# Side-chain replacements in a minibinder for a PBS lyase HEAT domain protein

Target sequence: MQQAIATTLGHLADPRAVGLLGRWRTHPQVQVRWSVCLALTPLAADDADALRHLVELTRDPHPPVRDWAYFGLYQTGQDTAQVRHALIAPDR

Starting minibinder sequence: SKALLNLAKSSAKDLIKKYREPIKYKKERGASESELESARDFFIENLISFLLQMIIMILESGDDDAKDNAKELLEFAKPAVKEVLN

This is the structural model for those sequences.
Amino acid sequence: MQQAIATTLGHLADPRAVGLLGRWRTHPQVQVRWSVCLALTPLAADDADALRHLVELTRDPHPPVRDWAYFGLYQTGQDTAQVRHALIAPDR
Amino acid sequence: SKALLNLAKSSAKDLIKKYREPIKYKKERGASESELESARDFFIENLISFLLQMIIMILESGDDDAKDNAKELLEFAKPAVKEVLN
Repeated sequence: MQQAIATTLGHLADPRAVGLLGRWRTHPQVQVRWSVCLALTPLAADDADALRHLVELTRDPHPPVRDWAYFGLYQTGQDTAQVRHALIAPDR
Repeated sequence: SKALLNLAKSSAKDLIKKYREPIKYKKERGASESELESARDFFIENLISFLLQMIIMILESGDDDAKDNAKELLEFAKPAVKEVLN
């Protein structure tokens, strides 16, 4: 159920969801954490907490979550050397 | 239950659109066919899980039109999944 909620919050892109999404970034289910990552991406350009949460997801233990978090940072214009390096050399 | 149906459809369309950009990027970076297949399979699993959860919520709403709306979402889901597979 929480995966569906996170997915719909990502579609609605309402900044009031940032607190909830941030609390779920450590959810035990990978599907929820992945959905949180996608939901935070459209919010991260204008919300510092959303950006921070997305950066933290780049260290998730599950590789697909990390991969999508890095791409989310790329899409929001957070084109730091760290982000570019991770995106360019993903085989580690 | 009609609102849930509409939300499910628009959320799924948005999710599929968001999926394509990373896949295109990975192809341009020389990702193997195996890597691309794994990323696609992971995404499809999550898309199906989302759509099933929304179908269940529609059926549990108790609305008179719940069965019709759940059936409509299921009929939407088949071509949506096929689109990702291509």

The target was a PBS lyase HEAT domain protein repeat-containing protein from Virgisporangium ochraceum, possibly just one domain of it. The 86-residue binder met it with two helices. Helix 1 ran from the target's T8 and H11 across to D67, W68 and F71, while helix 2 covered the target's N-terminal residues, W34 and P64.

All structures and binding outcomes here were predicted by computer, not measured. Each trial was built on, and compared with, the baseline, meaning the best design up to that point.

## Trial 1: P22->F

Replacing P22 in helix 1 with phenylalanine was predicted to improve binding greatly. The proline had rested against the target's W68 and F71, and the phenyl ring kept both and reached D67 as well. Binder residues L15, Y19 and Y25 each lost a contact. A larger ring probably suited this aromatic patch, and removing a mid-helix proline may also have steadied the backbone. This design became the baseline.

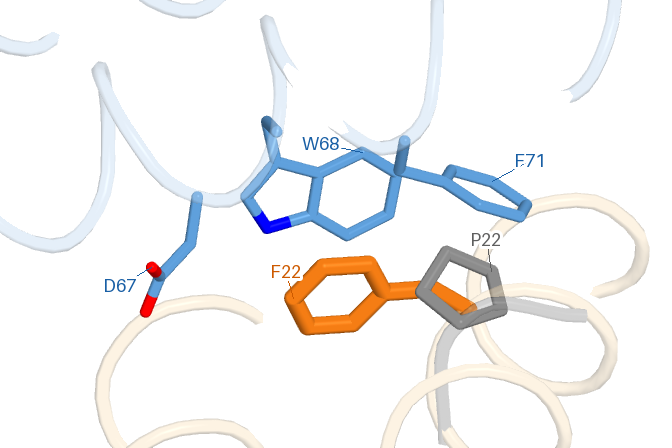
P22->F beside the target's D67, W68 and F71, with the old side chain in gray, the new one in orange and target residues in blue. Throughout, dashed lines are the polar contacts of just the one model drawn; only those that persist from model to model count as bonds in the text.

## Trial 2: A3->F, R40->Q and L85->K

This trio, one replacement in each of the binder's three helices, scored above the baseline. None of the positions held a steady contact with the target before or after, so the contacts did not explain the gain, and no single replacement could be credited. All three were carried forward.

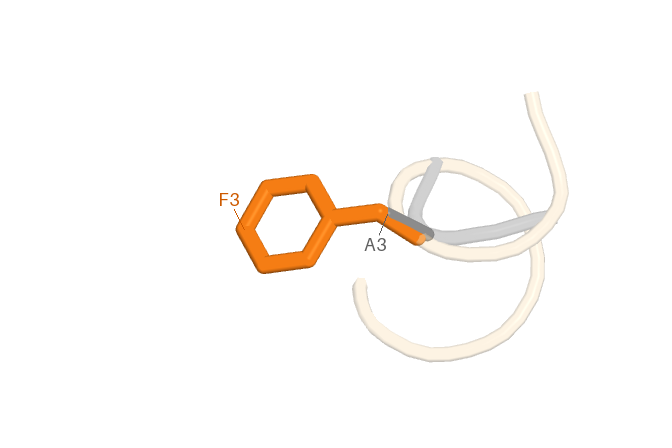
A3->F, with no target residue near enough to draw.

## Trial 3: E37->K

E37->K in helix 2 left predicted binding essentially unchanged. Neither side chain engaged the target consistently, which probably explains why reversing the charge mattered so little. The baseline kept E37.

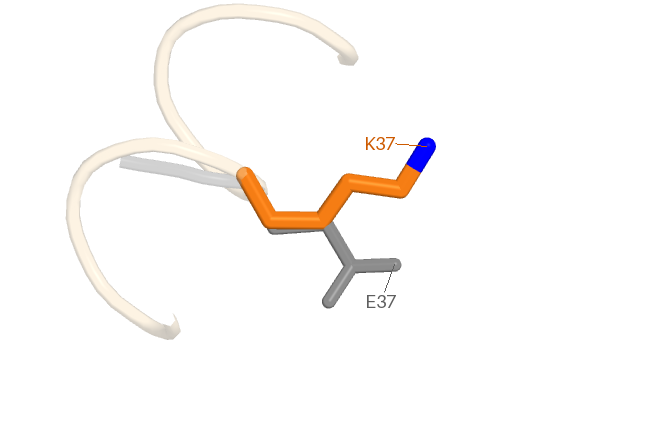
E37->K, with no target residue within drawing range.

## Trial 4: K13->I and I56->T

Together, K13->I in helix 1 and I56->T in helix 2 were predicted to improve binding. Position 13 made no lasting target contact in either form. I56 had leaned on the target's M1, which the smaller threonine only grazed, and the binder's M54 gained packing against the target's A4. Helix 2 may have settled a little differently, though the two replacements could not be separated. Both entered the baseline.

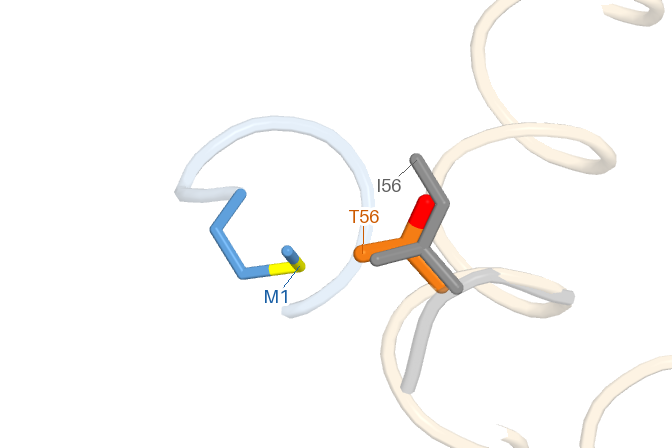
I56->T next to the target's M1.

## Trial 5: Q53->F

With Q53->F in helix 2, the design scored below the baseline. The glutamine had hydrogen-bonded to the target's Q3 and to the backbone of M1 and A4. Phenylalanine still lay against M1 and A4 but could make none of those bonds, and the binder's M54 and M57 lost their packing nearby. The start of a helix exposes backbone groups that need polar partners, which a phenyl ring presumably left unsatisfied. Q53 stayed.

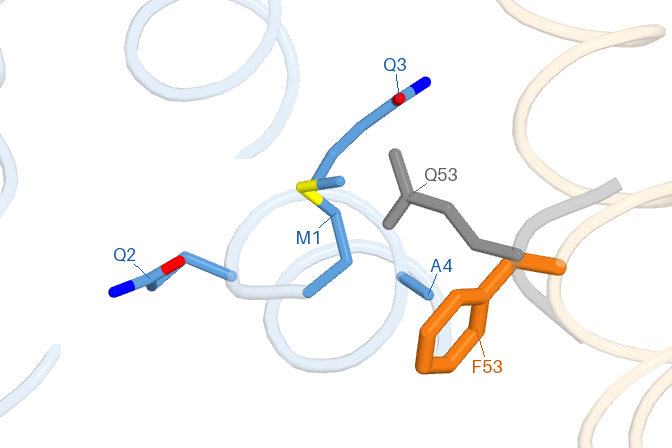
Q53->F among the target's M1, Q2, Q3 and A4.

## Trial 6: L7->N and F42->L

A large loss of predicted binding followed L7->N in helix 1 and F42->L in helix 2. L7 had packed against the target's T8 and L12, and the polar asparagine held neither. F42 had spanned the target's V30, W34 and P64, whereas leucine reached only P64. The binder's S10 also lost its hydrogen bond to the target's H11. Thinner nonpolar packing at two sites was a likely cause, and the pair was dropped.

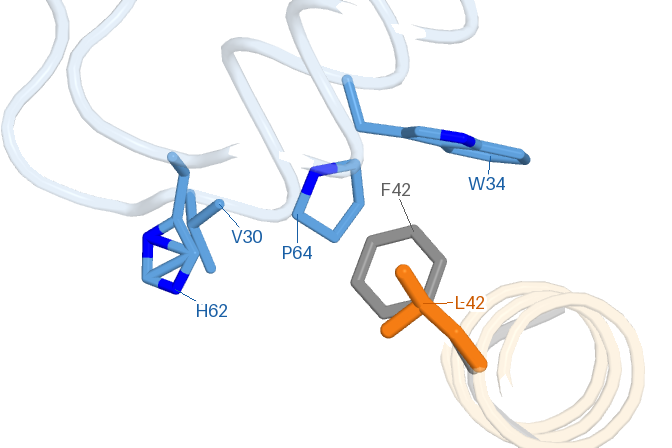
F42->L with the target's V30, W34, H62 and P64.

## Trial 7: K18->I, F22->L and Q53->E

These three replacements were predicted to impair binding. In helix 1, I18 packed against the target's W68, which the lysine had only brushed, while L22 kept W68 and F71 but lost D67. In helix 2, E53 hydrogen-bonded to the backbone of the target's M1, Q3 and A4 but no longer packed against A4. Several contacts appeared elsewhere, so the interface gave no clear explanation, though losing the ring at 22 or adding charge at 53 may have contributed. None was retained.

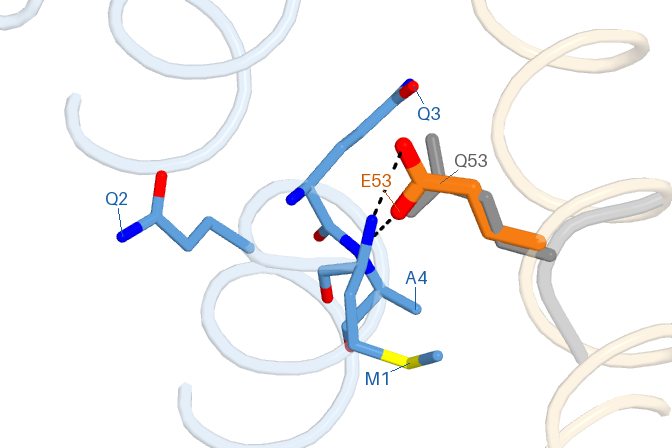
Q53->E at the target's M1, Q2, Q3 and A4.

## Trial 8: F42->I

On its own, F42->I scored below the baseline. Like leucine before it, isoleucine touched the target's P64 but gave up V30 and W34. Because nothing else was replaced, this suggested that hydrophobicity alone was insufficient here, and that the reach and flat face of the ring helped bridge the three residues. F42 remained.

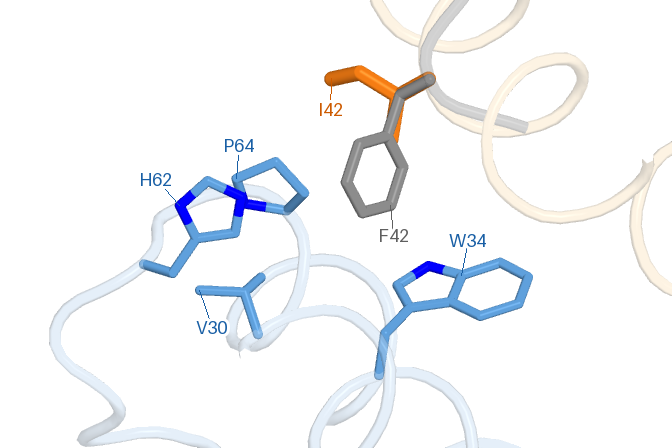
F42->I facing the target's V30, W34, H62 and P64.

## Trial 9: S49->N, Q53->D and N69->D

Predicted binding weakened with S49->N and Q53->D in helix 2 and N69->D in helix 3. S49 had hydrogen-bonded to the target's Q3, which asparagine scarcely reached. Aspartate, shorter than glutamine, kept the bond to the target's M1 backbone and the packing on A4, but lost the bonds to Q3 and A4. Position 69 had no steady target contact either way. The depleted polar network was a plausible cause, and the baseline stood.

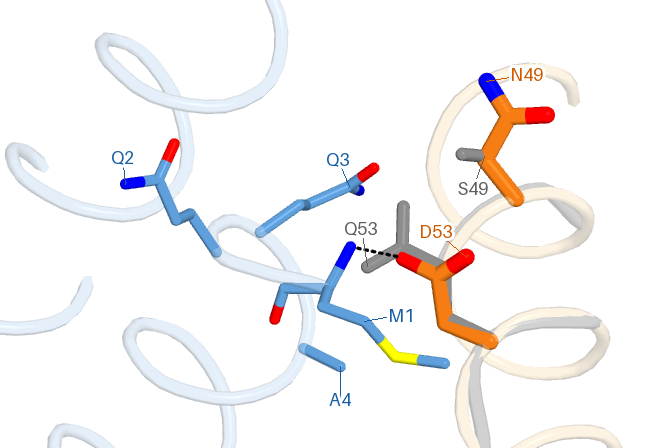
Q53->D and S49->N near the target's M1, Q2, Q3 and A4.

## Trial 10: F22->R, F42->W and E45->D

This combination scored far below the baseline. R22 kept the phenylalanine's three target partners and added a hydrogen bond to the D67 backbone. W42 likewise kept V30, W34 and P64 and added the target's H62, while D45 in helix 2 lost only a marginal contact with the target's Q31. The contacts alone did not account for the drop. A charge against the aromatic patch or crowding by the larger indole might have been costly, but neither was tested alone. The set was discarded.

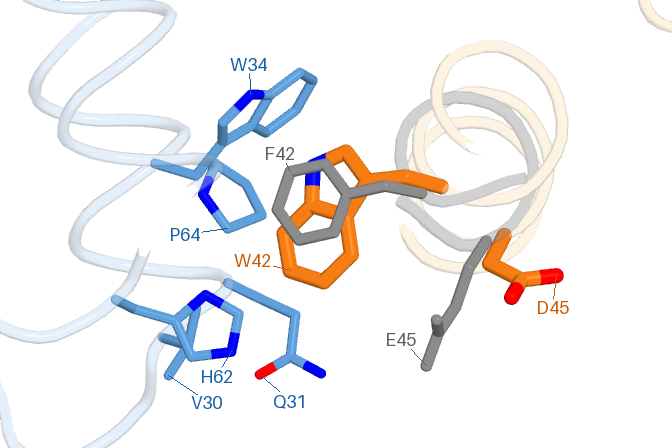
F42->W and E45->D with the target's V30, Q31, W34, H62 and P64.

## Trial 11: F22->V and F43->I

F22->V with F43->I was predicted to impair binding severely. Valine still touched the target's W68 and F71 but fell short of D67. In helix 2, I43 kept the contact with the target's W34 and added W68, and the binder's L15 shifted from the target's T7 to W34. Two rings had given way to smaller, beta-branched side chains, which probably filled the space less well and are less at home in helices. Neither was kept.

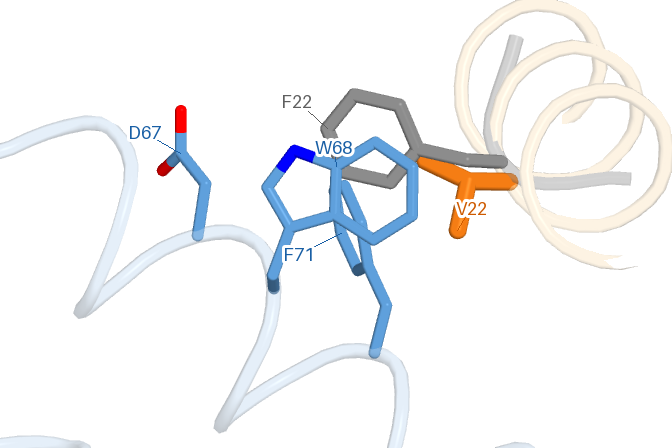
F22->V against the target's D67, W68 and F71.

## Trial 12: F42->G

Glycine in place of F42 put the design far below the baseline. Without a side chain, the position lost the target's V30, W34 and P64 altogether. New contacts from the binder's E21 to the target's F71, and from N46 to the target's Q31, did not compensate. The loss exceeded that with isoleucine, consistent with less packing and perhaps a looser helix. The baseline kept F42.

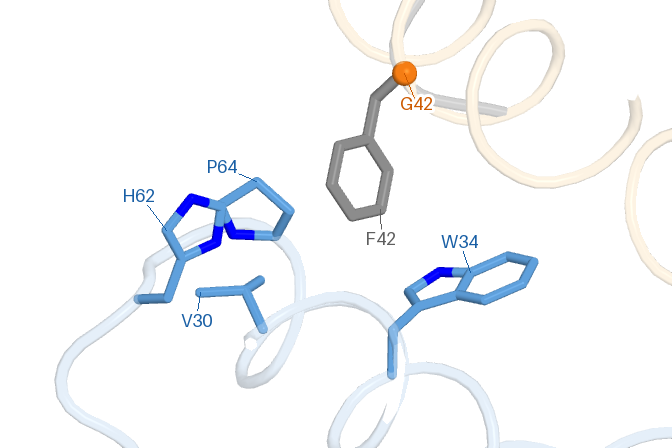
F42->G opposite the target's V30, W34, H62 and P64.

## Trial 13: F43->M and E45->H

The helix 2 pair F43->M and E45->H scored about level with the baseline. Methionine packed against the target's W34 as phenylalanine had, and histidine gave up only the glutamate's glancing contact with the target's Q31. Position 43 apparently could manage with a long, flexible nonpolar side chain instead of a ring. The pair was not adopted.

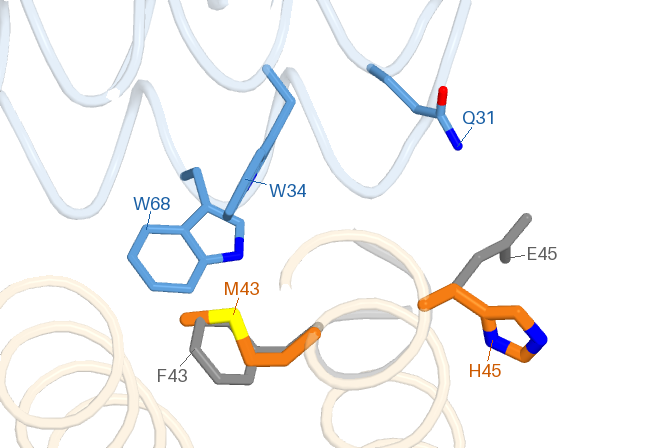
F43->M and E45->H near the target's Q31, W34 and W68.

## Trial 14: E21->W

E21->W in helix 1 made little difference to predicted binding. The glutamate's hydrogen bond to the target's Q75 disappeared, the tryptophan only skimmed the target's F71, and the binder's M54 lost its contact with the target's A4. The bond to Q75 therefore seemed dispensable, and the extra ring found little to pack against. E21 was left in place.

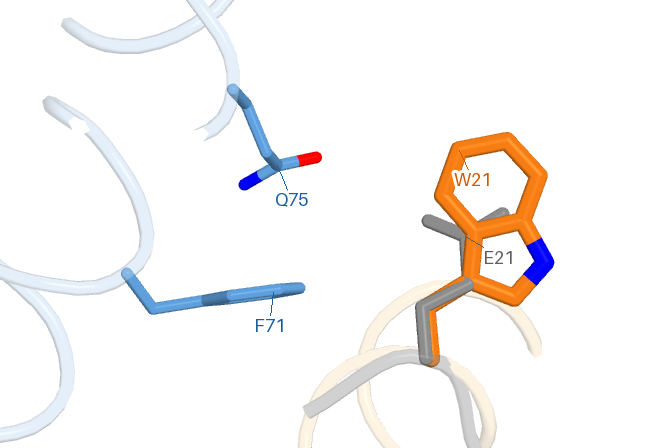
E21->W beside the target's F71 and Q75.

## Trial 15: E21->D and S49->P

The design carrying E21->D and S49->P scored below the baseline. D21 lay against the target's F71 instead of bonding to Q75, and P49 lost the serine's hydrogen bond to the target's Q3. Since trial 14 had lost the Q75 bond at little cost, proline was the likelier culprit, as it both removed a hydroxyl and could distort helix 2. That remained an inference, and both replacements were set aside.

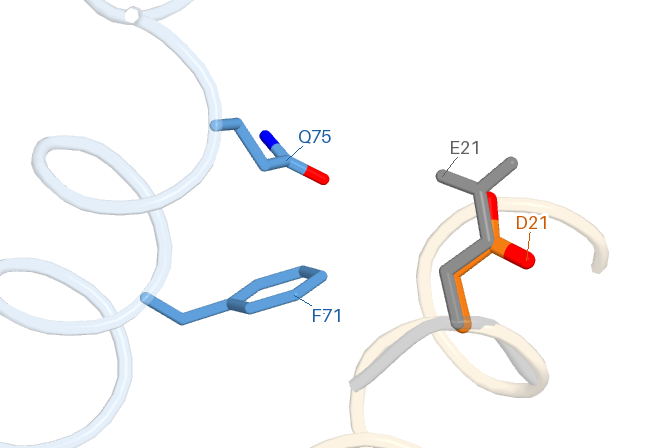
E21->D with the target's F71 and Q75.

## Trial 16: S10->L, L15->F and S49->T

Combining these replacements was predicted to impair binding sharply. In helix 1, L10 lost the serine's hydrogen bond and packing with the target's H11, although the binder's S11 picked up a bond to it. F15 kept the target's T7 and extended to W34 and L38. In helix 2, T49 traded the bond to the target's Q3 for packing against Q31, and the binder's F50 and Q53 each lost a contact. The bulkier F15 may have shifted the helices, but the lost polar contacts could equally have been responsible. The baseline was unchanged.

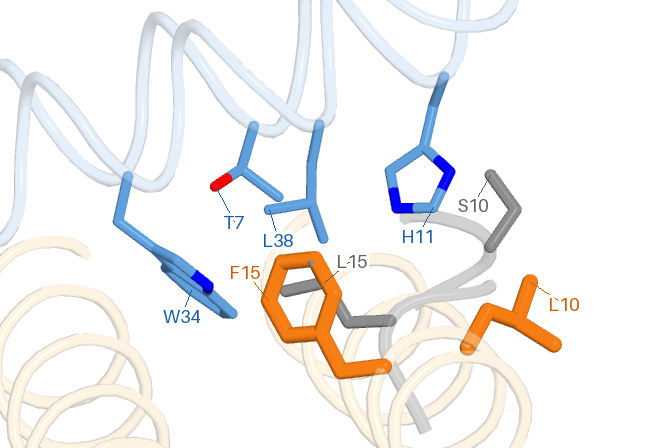
L15->F and S10->L with the target's T7, H11, W34 and L38.

## Trial 17: Y19->A, F22->L and F50->N

With these three aromatic residues replaced, the design fell far below the baseline. In helix 1, A19 packed against the target's W68, which the tyrosine had hardly met, and L22 again lost the target's D67. In helix 2, F50 had covered the target's A4, T7 and T8, whereas asparagine held only T7, albeit with a hydrogen bond. The binder's M54 lost T8 too. Uncovering that stretch of target helix probably contributed, though F50->N was not isolated. None was carried forward.

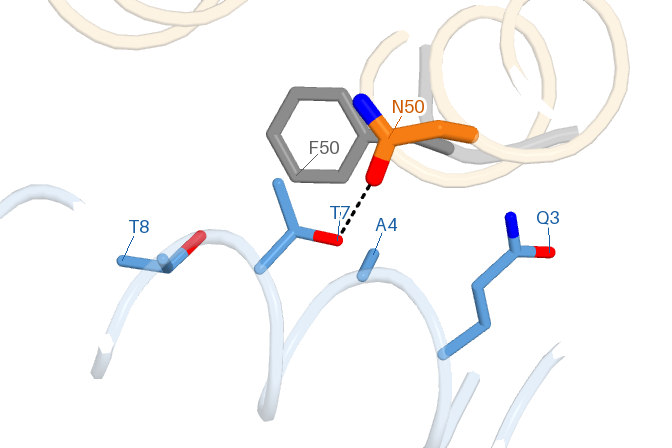
F50->N alongside the target's Q3, A4, T7 and T8.

## Trial 18: S10->E

S10->E in helix 1 neither improved nor impaired predicted binding appreciably. Glutamate preserved both the hydrogen bond and the packing with the target's H11, suggesting that polar side chains of quite different length could serve this histidine. The baseline retained S10.

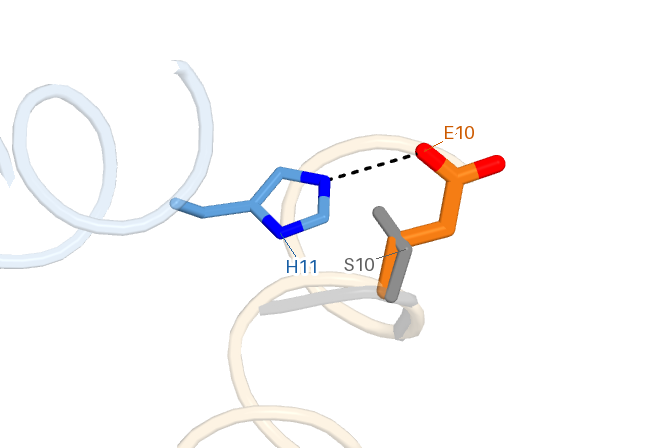
S10->E next to the target's H11.

## The final design

The best design overall came from trial 4 and carried A3->F, K13->I, P22->F, R40->Q, I56->T and L85->K. It scored far above the starting binder, and its interface was predicted with confidence.

Final sequence: SKFLLNLAKSSAIDLIKKYREFIKYKKERGASESELESAQDFFIENLISFLLQMITMILESGDDDAKDNAKELLEFAKPAVKEVKN

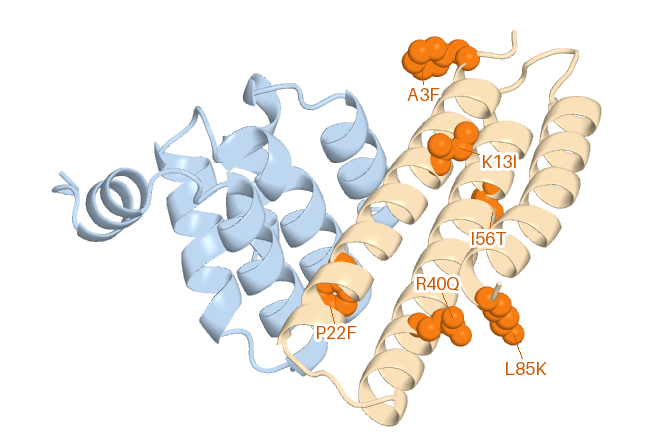
The final complex, with the target in pale blue, the binder in pale orange and side chains that differ from the start as orange spheres.

## What the predictions favored for this target

The predictions favored phenylalanine at two binder positions: 22, against the target's D67, W68 and F71, and 42, across the target's V30, W34 and P64. Single replacements supported both. They also favored glutamine at 53, hydrogen-bonding to the target's Q3 and N-terminal backbone, since every design with another residue there scored lower.

Evidence from combined replacements was less direct. It pointed to nonpolar bulk at binder positions 7 and 50 along the target's first helix, and to serine at 49 for the bond to the target's Q3. Position 43 accepted phenylalanine or methionine against the target's W34, and position 10 accepted serine or glutamate against H11. Positions 21, 37 and 45 each tolerated a substantial change. The binder's K26 formed a salt bridge with the target's D67, and Y25 packed against F71 and Y74, but neither was tested.

The predictions argued against shrinking the rings at 22, 42 and 50, putting proline in these helices, or trading the hydrogen bonds at the target's N-terminus for nonpolar bulk. Extra contacts were no guarantee either, as designs that gained them through W42, R22 or F15 scored far lower.